Client: The target is a GIY-YIG nuclease family protein from the Bacteroidota/Chlorobiota group.

Target sequence: MTNIEYLQDFIGTAIKHLEEVRTNGVKKEISFTINCSDLEDFNYVDIRQSAKFKSIFDQLISASGPSLYWFEIVSETDTKKVIEALNNYKASERPKATPALKSNINYNSKVLYVGKVKGTFWGRLIQHLGFFKVNATQGLQLFYWAKDLSIELKVNVLEFDNNMADIMPIIEYAFAKRLQPLIGKHK

Starting minibinder: MRKEDLEKMERFFDAFARRDDDDDDDDAIDDLIAFVASLLGLSDDEMWDRFLEFMARLERERRNR

Structure prediction before any mutation:
């Protein structure tokens, strides 16, 4: 197979999978709210068994496939204060890795972050909450900076069929351009 | 957790931790989970479950020193 033939086959497959989503929609749609003031130090215990978070993780266990997700600020929190709090955390003594700030932040956006996973979103959520100990792994680290602002976040999750896993970067890019998240690597 | 499995898991997490990459690569963590799960004969969900339990236990031990 030539490289041009390979490209044509890849495009044909991508079109087929995109058409299936366009016609049938996503496999699953989940949303829930997290009050960041409810976060406790779950680094030494299983957050999934906590009274305040068990029902959230029970919902997510069934959505194990490739997923697009985004966090919306639904509290009355000033987005400039959100960015200031994140900057203060980044400048603290021993911060965990957090997503980059954008060079041109749309402060009118209520969307904090847009991301994707190949699977197991509940594990990625634990990283974003701040309870994942691998040094180089980025996450929002919400426990360490968002708790004191009493930020309320609506978390939206779209699960796709496994055949969409390789296409997810395109979907994430499209949503990041539409939603204009405050932080993340998209421009 | 068996000693052999623990040693394998620790080596892979140590290698991942040595990546000093400030640019978020969501695929890198997914790839690590899938790779270690394959080596241990676990599904991705089982690997996440065991990883979370392991890290929580290490943190409890660290705090009790």
């Amino acid at each position: 197979m030539t490289n041009i033939e390979y490209l044509q086959d890849f495009i044909g497959t991508a079109i087929k999978h995109l058409e299936e989503v366009r016609t049938n929609g996503v496999k699953k749609e989940i949303s829930f709210t997290i009050n960041c003031s409810d976060l406790e130090d779950f680094n030494y215990v299983d957050i999934r068994q906590s009274a305040k978070f068990k029902s959230i993780f029970d919902q997510l266990i069934s959505a194990s496939g490739p997923s697009l997700y985004w966090f919306e600020i639904v509290s009355e929190t000033d987005t400039k204060k959100v960015i200031e709090a994140l900057n203060n955390y980044k400048a603290s003594e021993r911060p965990k890795a957090t997503p980059a700030l954008k060079s041109n932040i749309n402060y009118n956006s209520k969307v904090l972050y847009v991301g994707k996973v190949k699977g197991t979103f509940w594990g990625r959520l634990i990283q974003h909450l701040g309870f994942f100990k691998v040094n180089a792994t980025q996450g929002l680290q919400l426990f360490y900076w968002a708790k004191d602002l009493s930020i309320e976040l609506k978390v939206n999750v779209l699960e796709f069929d496994n055949n969409m896993a390789d296409i997810m970067p395109i979907i994430e890019y499209a949503f990041a351009k539409r939603l204009q998240p405050l932080i993340g690597k998209h421009k | 957790m068996r000693k052999e499995d623990l040693e394998k898991m620790e080596r892979f997490f140590d290698a991942f931790a040595r990546r000093d990459d400030d640019d978020d690569d969501d695929d890198a963590i997914d790839d690590l989970i899938a790779f270690v799960a394959s080596l241990l004969g676990l599904s991705d969900d089982e690997m996440w479950d065991r990883f979370l339990e392991f890290m929580a236990r290490l943190e409890r031990e660290r705090r009790n020193r």

Consultant: All structures and binding outcomes here are computed predictions, not measurements.

Client: If we introduce E53L, should we expect the binder to improve?

Consultant: Yes, an improvement is expected. Glu53, in the binder's third helix, has no lasting contact, whereas leucine rests against the target's Asp46. Removing a negative charge near that aspartate plausibly helps. E53L becomes the baseline.

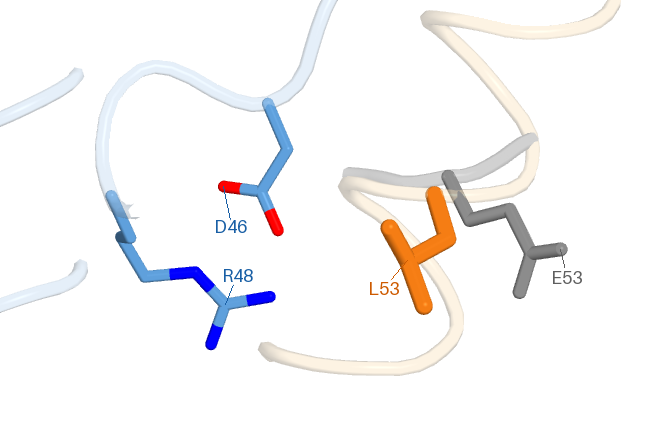
E53L near the target's Asp46 and Arg48, with the old side chain gray, the new one orange and target residues blue. Throughout, dashed lines are the polar contacts of just the one model drawn; the description keeps to bonds found in a majority of the models.

Client: How does R18V affect recognition of the target?

Consultant: Predicted recognition is essentially the same. Arg18, in the binder's first helix, has no steady partner, and valine only grazes the target's Ala136. Neither seems to contribute much, so the baseline stays.

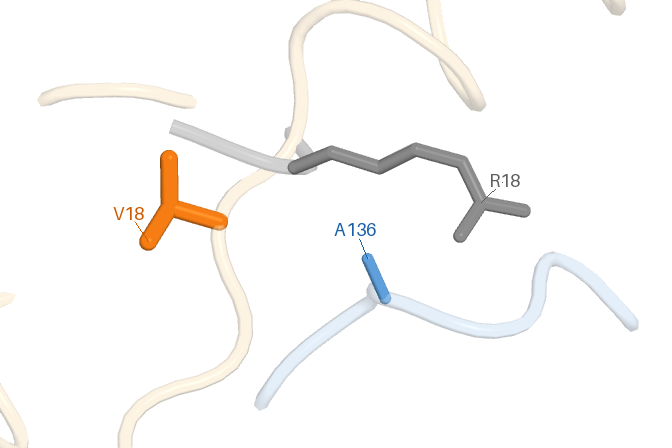
R18V beside the target's Ala136.

Client: Imagine a version differing from the baseline only by A17I. How does its affinity compare?

Consultant: Predicted affinity is higher. Both side chains meet the target's Val134 from the first helix, but isoleucine offers that nonpolar residue more surface. The binder's neighboring Phe16 also gains contact with target Val134 and Ala136, suggesting a better-seated helix. We keep A17I.

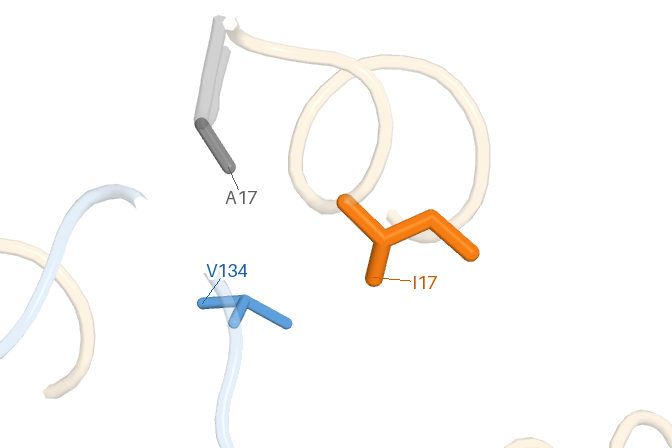
A17I by the target's Val134, with the old binder laid onto the new pose.

Client: With L52Y, does the binder hold on more firmly?

Consultant: Yes, more firmly in the model. Leu52, in the third helix, lies against the target's Arg48, Ile126 and Phe132. Tyrosine gives up Phe132, adds Asp46 and Trp122, and hydrogen-bonds to the target backbone at Val45 and Ile47. The site probably suits a ring that covers nonpolar surface while its hydroxyl reaches backbone groups. L52Y joins the baseline.

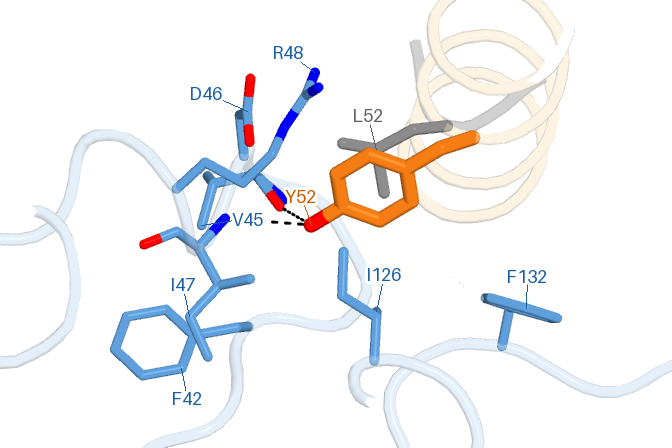
L52Y among the target's Phe42, Val45, Asp46, Ile47, Arg48, Ile126 and Phe132.

Client: My colleague thinks D23I/D49S/N64L binds more poorly than the baseline. Is that true?

Consultant: No, it is predicted to bind more strongly. In the third helix, Ser49 replaces aspartate's salt bridge to the target's Arg48 with a hydrogen bond and no longer touches Trp122. The binder's loop residue 23 only skims the target before and after, and residue 64 has no steady contact either way. Elsewhere, binder Asp25 gains a backbone hydrogen bond to target Thr137, and binder Asp45 switches its hydrogen bond from target Thr120 to Trp122. No single substitution can take the credit, and all three carry forward.

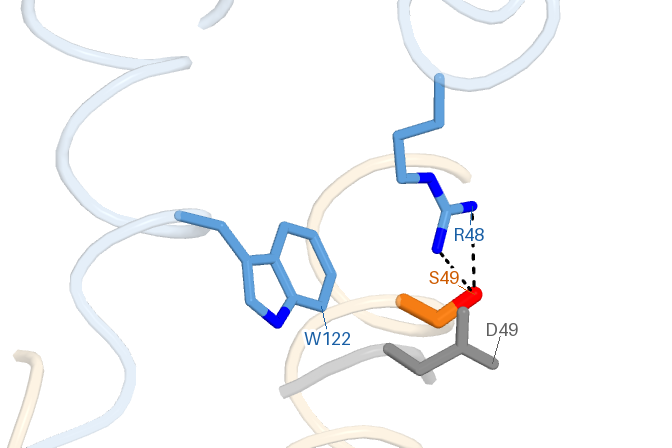
D49S with the target's Arg48 and Trp122.

Client: Should we expect a gain from A28L in the next round?

Consultant: No, expect a large decline. Ala28, in the binder's second helix, lightly touches the target's Ala136 and Thr137, and leucine brushes only Thr137. The contacts don't explain so large a drop, though the extra bulk may disturb the adjoining binder loop. Alanine stays.

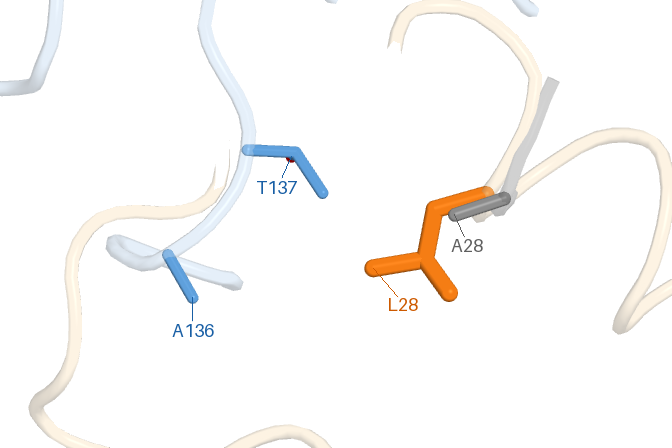
A28L near the target's Ala136 and Thr137.

Client: Can you help me understand the effect of D25T on recognition?

Consultant: Predicted recognition suffers badly. Asp25, in the binder's loop, makes hydrogen bonds involving backbone with the target's Ala136 and Thr137. Threonine loses both and hardly reaches either residue. Its branched side chain may disfavor the loop shape those bonds need, so we retain aspartate.

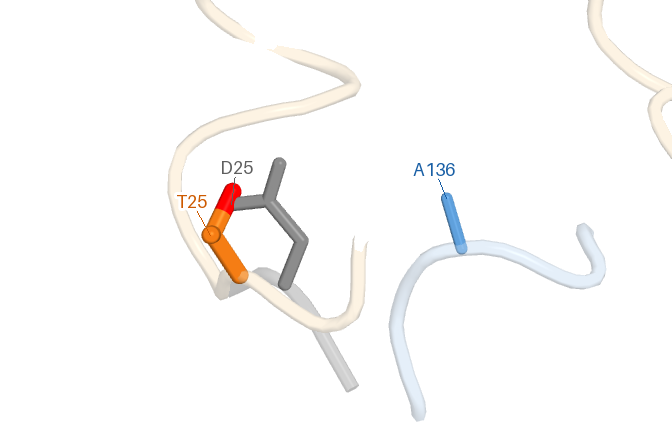
D25T beside the target's Ala136.

Client: How would the affinity of F16Y/R19K/F51P compare with the baseline?

Consultant: It is predicted to be far lower. In the baseline, the binder's Phe16 touches target Val134, its loop residue Arg19 makes a backbone hydrogen bond with target Asn135, and its Phe51 meets target Phe132. The variant has no reliable placement, so its contacts are unknown. Proline could disrupt the third helix, but this round cannot separate the causes. None is kept.

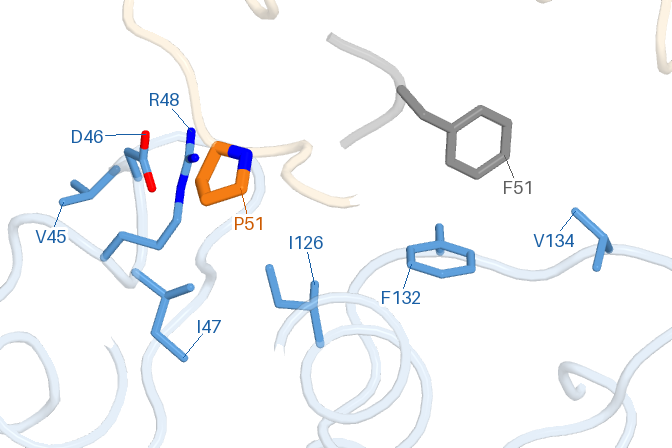
F51P with the variant laid onto the earlier design's pose, near target residues including Ile126, Phe132 and Val134.

Client: Would R19L/A28E/D44A give a firmer hold?

Consultant: No, the modelled hold is much weaker. Leu19 loses the bond to the target's Asn135, Glu28 loses alanine's light contacts, and binder residue 44, in the third helix, still just grazes target Thr120. Both hydrogen bonds from the binder's Asp25 also vanish. Loosening of the loop is a plausible cause, though I cannot assign it to one substitution. The baseline stands.

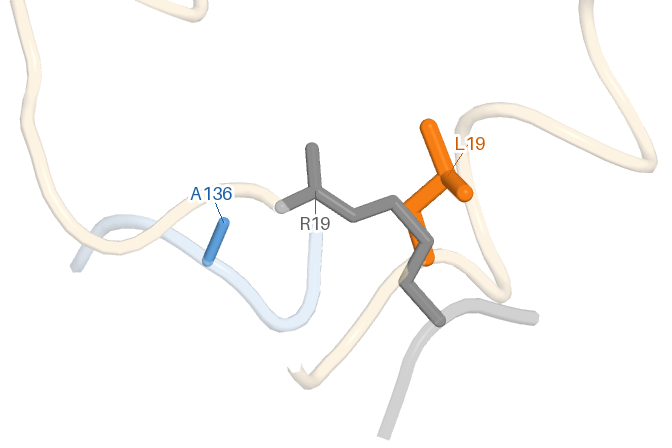
R19L near the target's Ala136.

Client: Is my colleague right that D27S weakens binding?

Consultant: No, predicted binding is comparable. Asp27, in the second helix, forms a salt bridge with the target's Lys116 and leans on Lys118. Serine keeps only a faint touch on Lys118. Either that bridge adds little, or new contacts between binder Asp24 and target Gln138 compensate. Asp27 remains in the baseline.

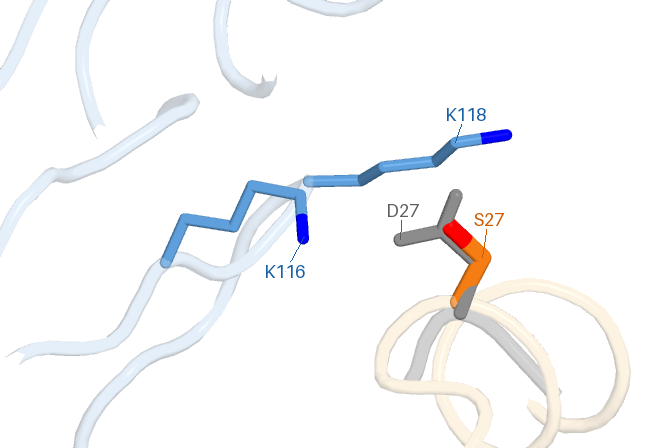
D27S with the target's Lys116 and Lys118.

Client: If we introduce S49L, should the binder improve?

Consultant: No, expect a steep decline. Leucine touches the target's Trp122 but cannot make serine's hydrogen bond to Arg48, and binder Asp45 loses its bond to Trp122. Aspartate and serine both offer the arginine a polar partner, which is probably what this position needs. We keep serine.

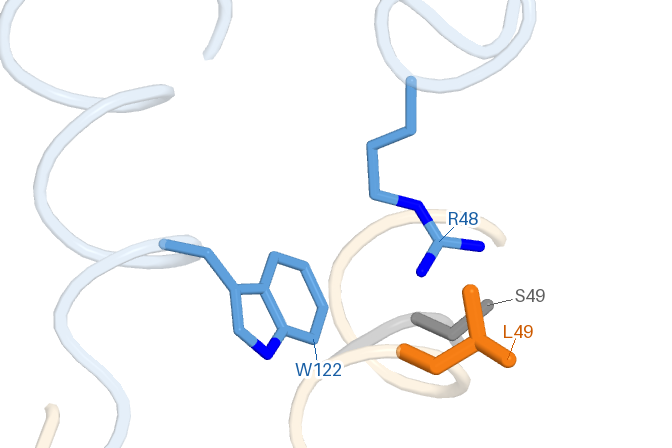
S49L with the target's Arg48 and Trp122.

Client: What does I17A/Y52L/A56P do to recognition?

Consultant: It suffers greatly in the prediction. The variant undoes two earlier gains: Ile17, now only lightly touching the target's Val134 and Asn135, and Tyr52, now hydrogen-bonded to the target backbone at Phe42, Val45 and Ile47. It also puts proline into the third helix where Ala56 meets target Asn43. Any of these could hurt, and no dependable binding arrangement emerges to tell us more. The baseline is unchanged.

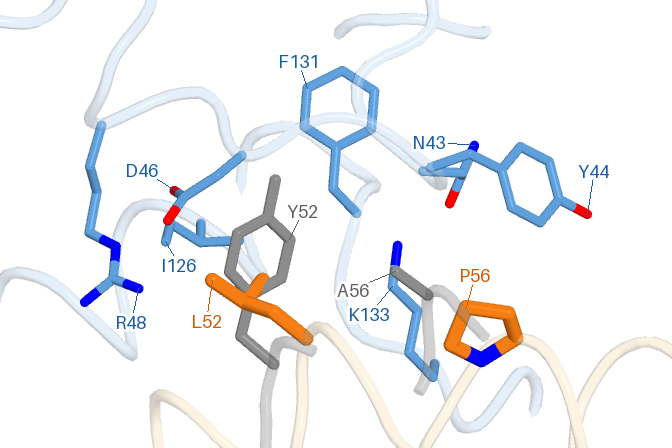
Y52L and A56P near target residues including Asn43, Tyr44, Asp46, Arg48 and Ile126.

Client: Suppose the only difference from the baseline is D26W. How does affinity compare?

Consultant: Computed affinity is far lower. The binder's loop residue Asp26 makes a backbone hydrogen bond with the target's Arg124 and a salt bridge with Lys185, despite lying near the like-charged Glu172. Tryptophan instead spreads across target Val117, Arg124, Gln127, Phe132 and Thr137, while binder Asp30 loses its salt bridge to Arg124. The added surface apparently cannot repay the disrupted polar network. Asp26 stays.

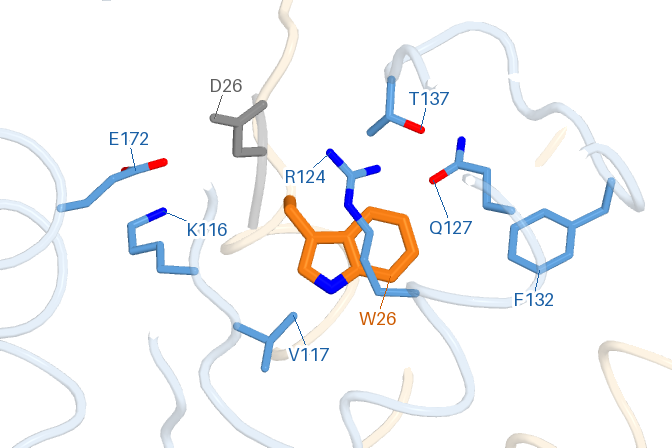
D26W among the target's Lys116, Val117, Arg124, Gln127, Phe132, Thr137 and Glu172.

Client: Does the binder grip more firmly with A56Y?

Consultant: No, less firmly by prediction. Ala56 touches only the target's Asn43, while tyrosine runs along Asn43 to Asp46 and hydrogen-bonds to the backbone of Tyr44 and Val45. However, binder Trp48 and Ile29 lose contact with target Arg124, and binder Asp45 trades its bond to target Trp122 for one to Thr120. The ring may shift the binder at a cost exceeding its local gains. We stay with alanine.

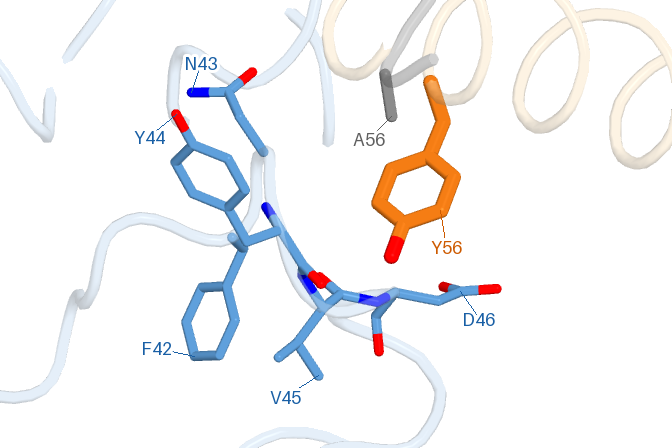
A56Y along the target's Phe42, Asn43, Tyr44, Val45 and Asp46.

Client: My colleague suspects I17L/Y52K/E59Q binds more poorly. What is your opinion?

Consultant: The prediction agrees, by a wide margin. The variant reshapes binder residue 17 near the target's Val134, removes the Tyr52 ring and hydroxyl, and neutralizes Glu59, which contacts target Asn43 from the third helix. It cannot be placed with any certainty. Lysine near the target's positive Arg48 is a reasonable suspect, but its effect isn't isolated. We adopt none of them.

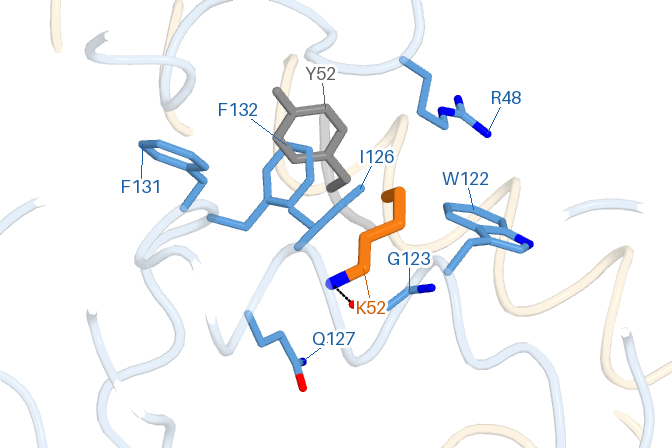
Y52K near target residues including Arg48, Trp122, Ile126 and Phe132.

Client: Should we expect an improvement from I29M?

Consultant: No, expect a decline. From the second helix, Ile29 nestles against the target's Arg124, Phe132 and Thr137, with a backbone hydrogen bond to Thr137. Methionine merely grazes Thr137, and binder Asp25 loses both its hydrogen bonds. The compact, branched isoleucine probably steadies this region better than a flexible chain, so it stays.

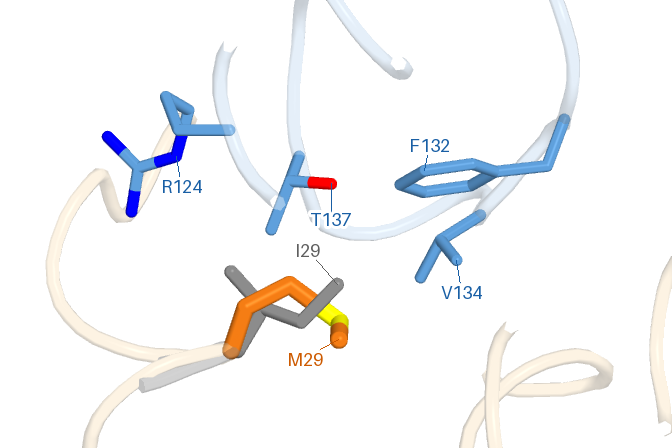
I29M with the target's Arg124, Phe132, Val134 and Thr137.

Client: Which design is best overall?

Consultant: The one from round five, carrying A17I/D23I/D49S/L52Y/E53L/N64L. It is predicted to bind far better than the starting design, with a confidently modelled interface.

Final sequence: MRKEDLEKMERFFDAFIRRDDDIDDDDAIDDLIAFVASLLGLSDDEMWSRFYLFMARLERERRLR

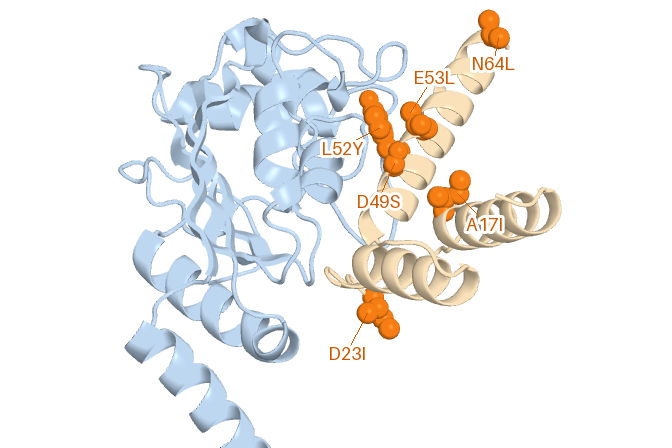
The final complex, with the target pale blue, the binder pale orange and side chains that differ from the start as orange spheres.

Client: So what does this target want from a binder?

Consultant: The predictions favor an aromatic face on the third helix. The binder's Trp48 covers target Thr120, Trp122, Gly123, Arg124 and Phe132, with binder Phe51 and Met55 also meeting Phe132, though none of the three is varied alone. Tyrosine suits position 52, where it bonds to the target backbone. Nearby, the models prefer a small polar residue at 49 for target Arg48, leucine over glutamate at 53, and alanine over tyrosine at 56.

They also favor isoleucine at binder positions 17 and 29, near target Val134 and Phe132 respectively, and aspartate at 25 to preserve the loop's bonds to target Ala136 and Thr137. Binder Asp26, Asp30 and Asp31 pair with the target's positive Lys185, Arg124 and Lys118, while positions 18 and 27 tolerate the substitutions tried.

The predictions argue against bulky hydrophobic replacements at binder positions 26, 28 and 49, and, less conclusively, against proline in the third helix. Here they favor preserving the existing polar network over adding contacts that displace it.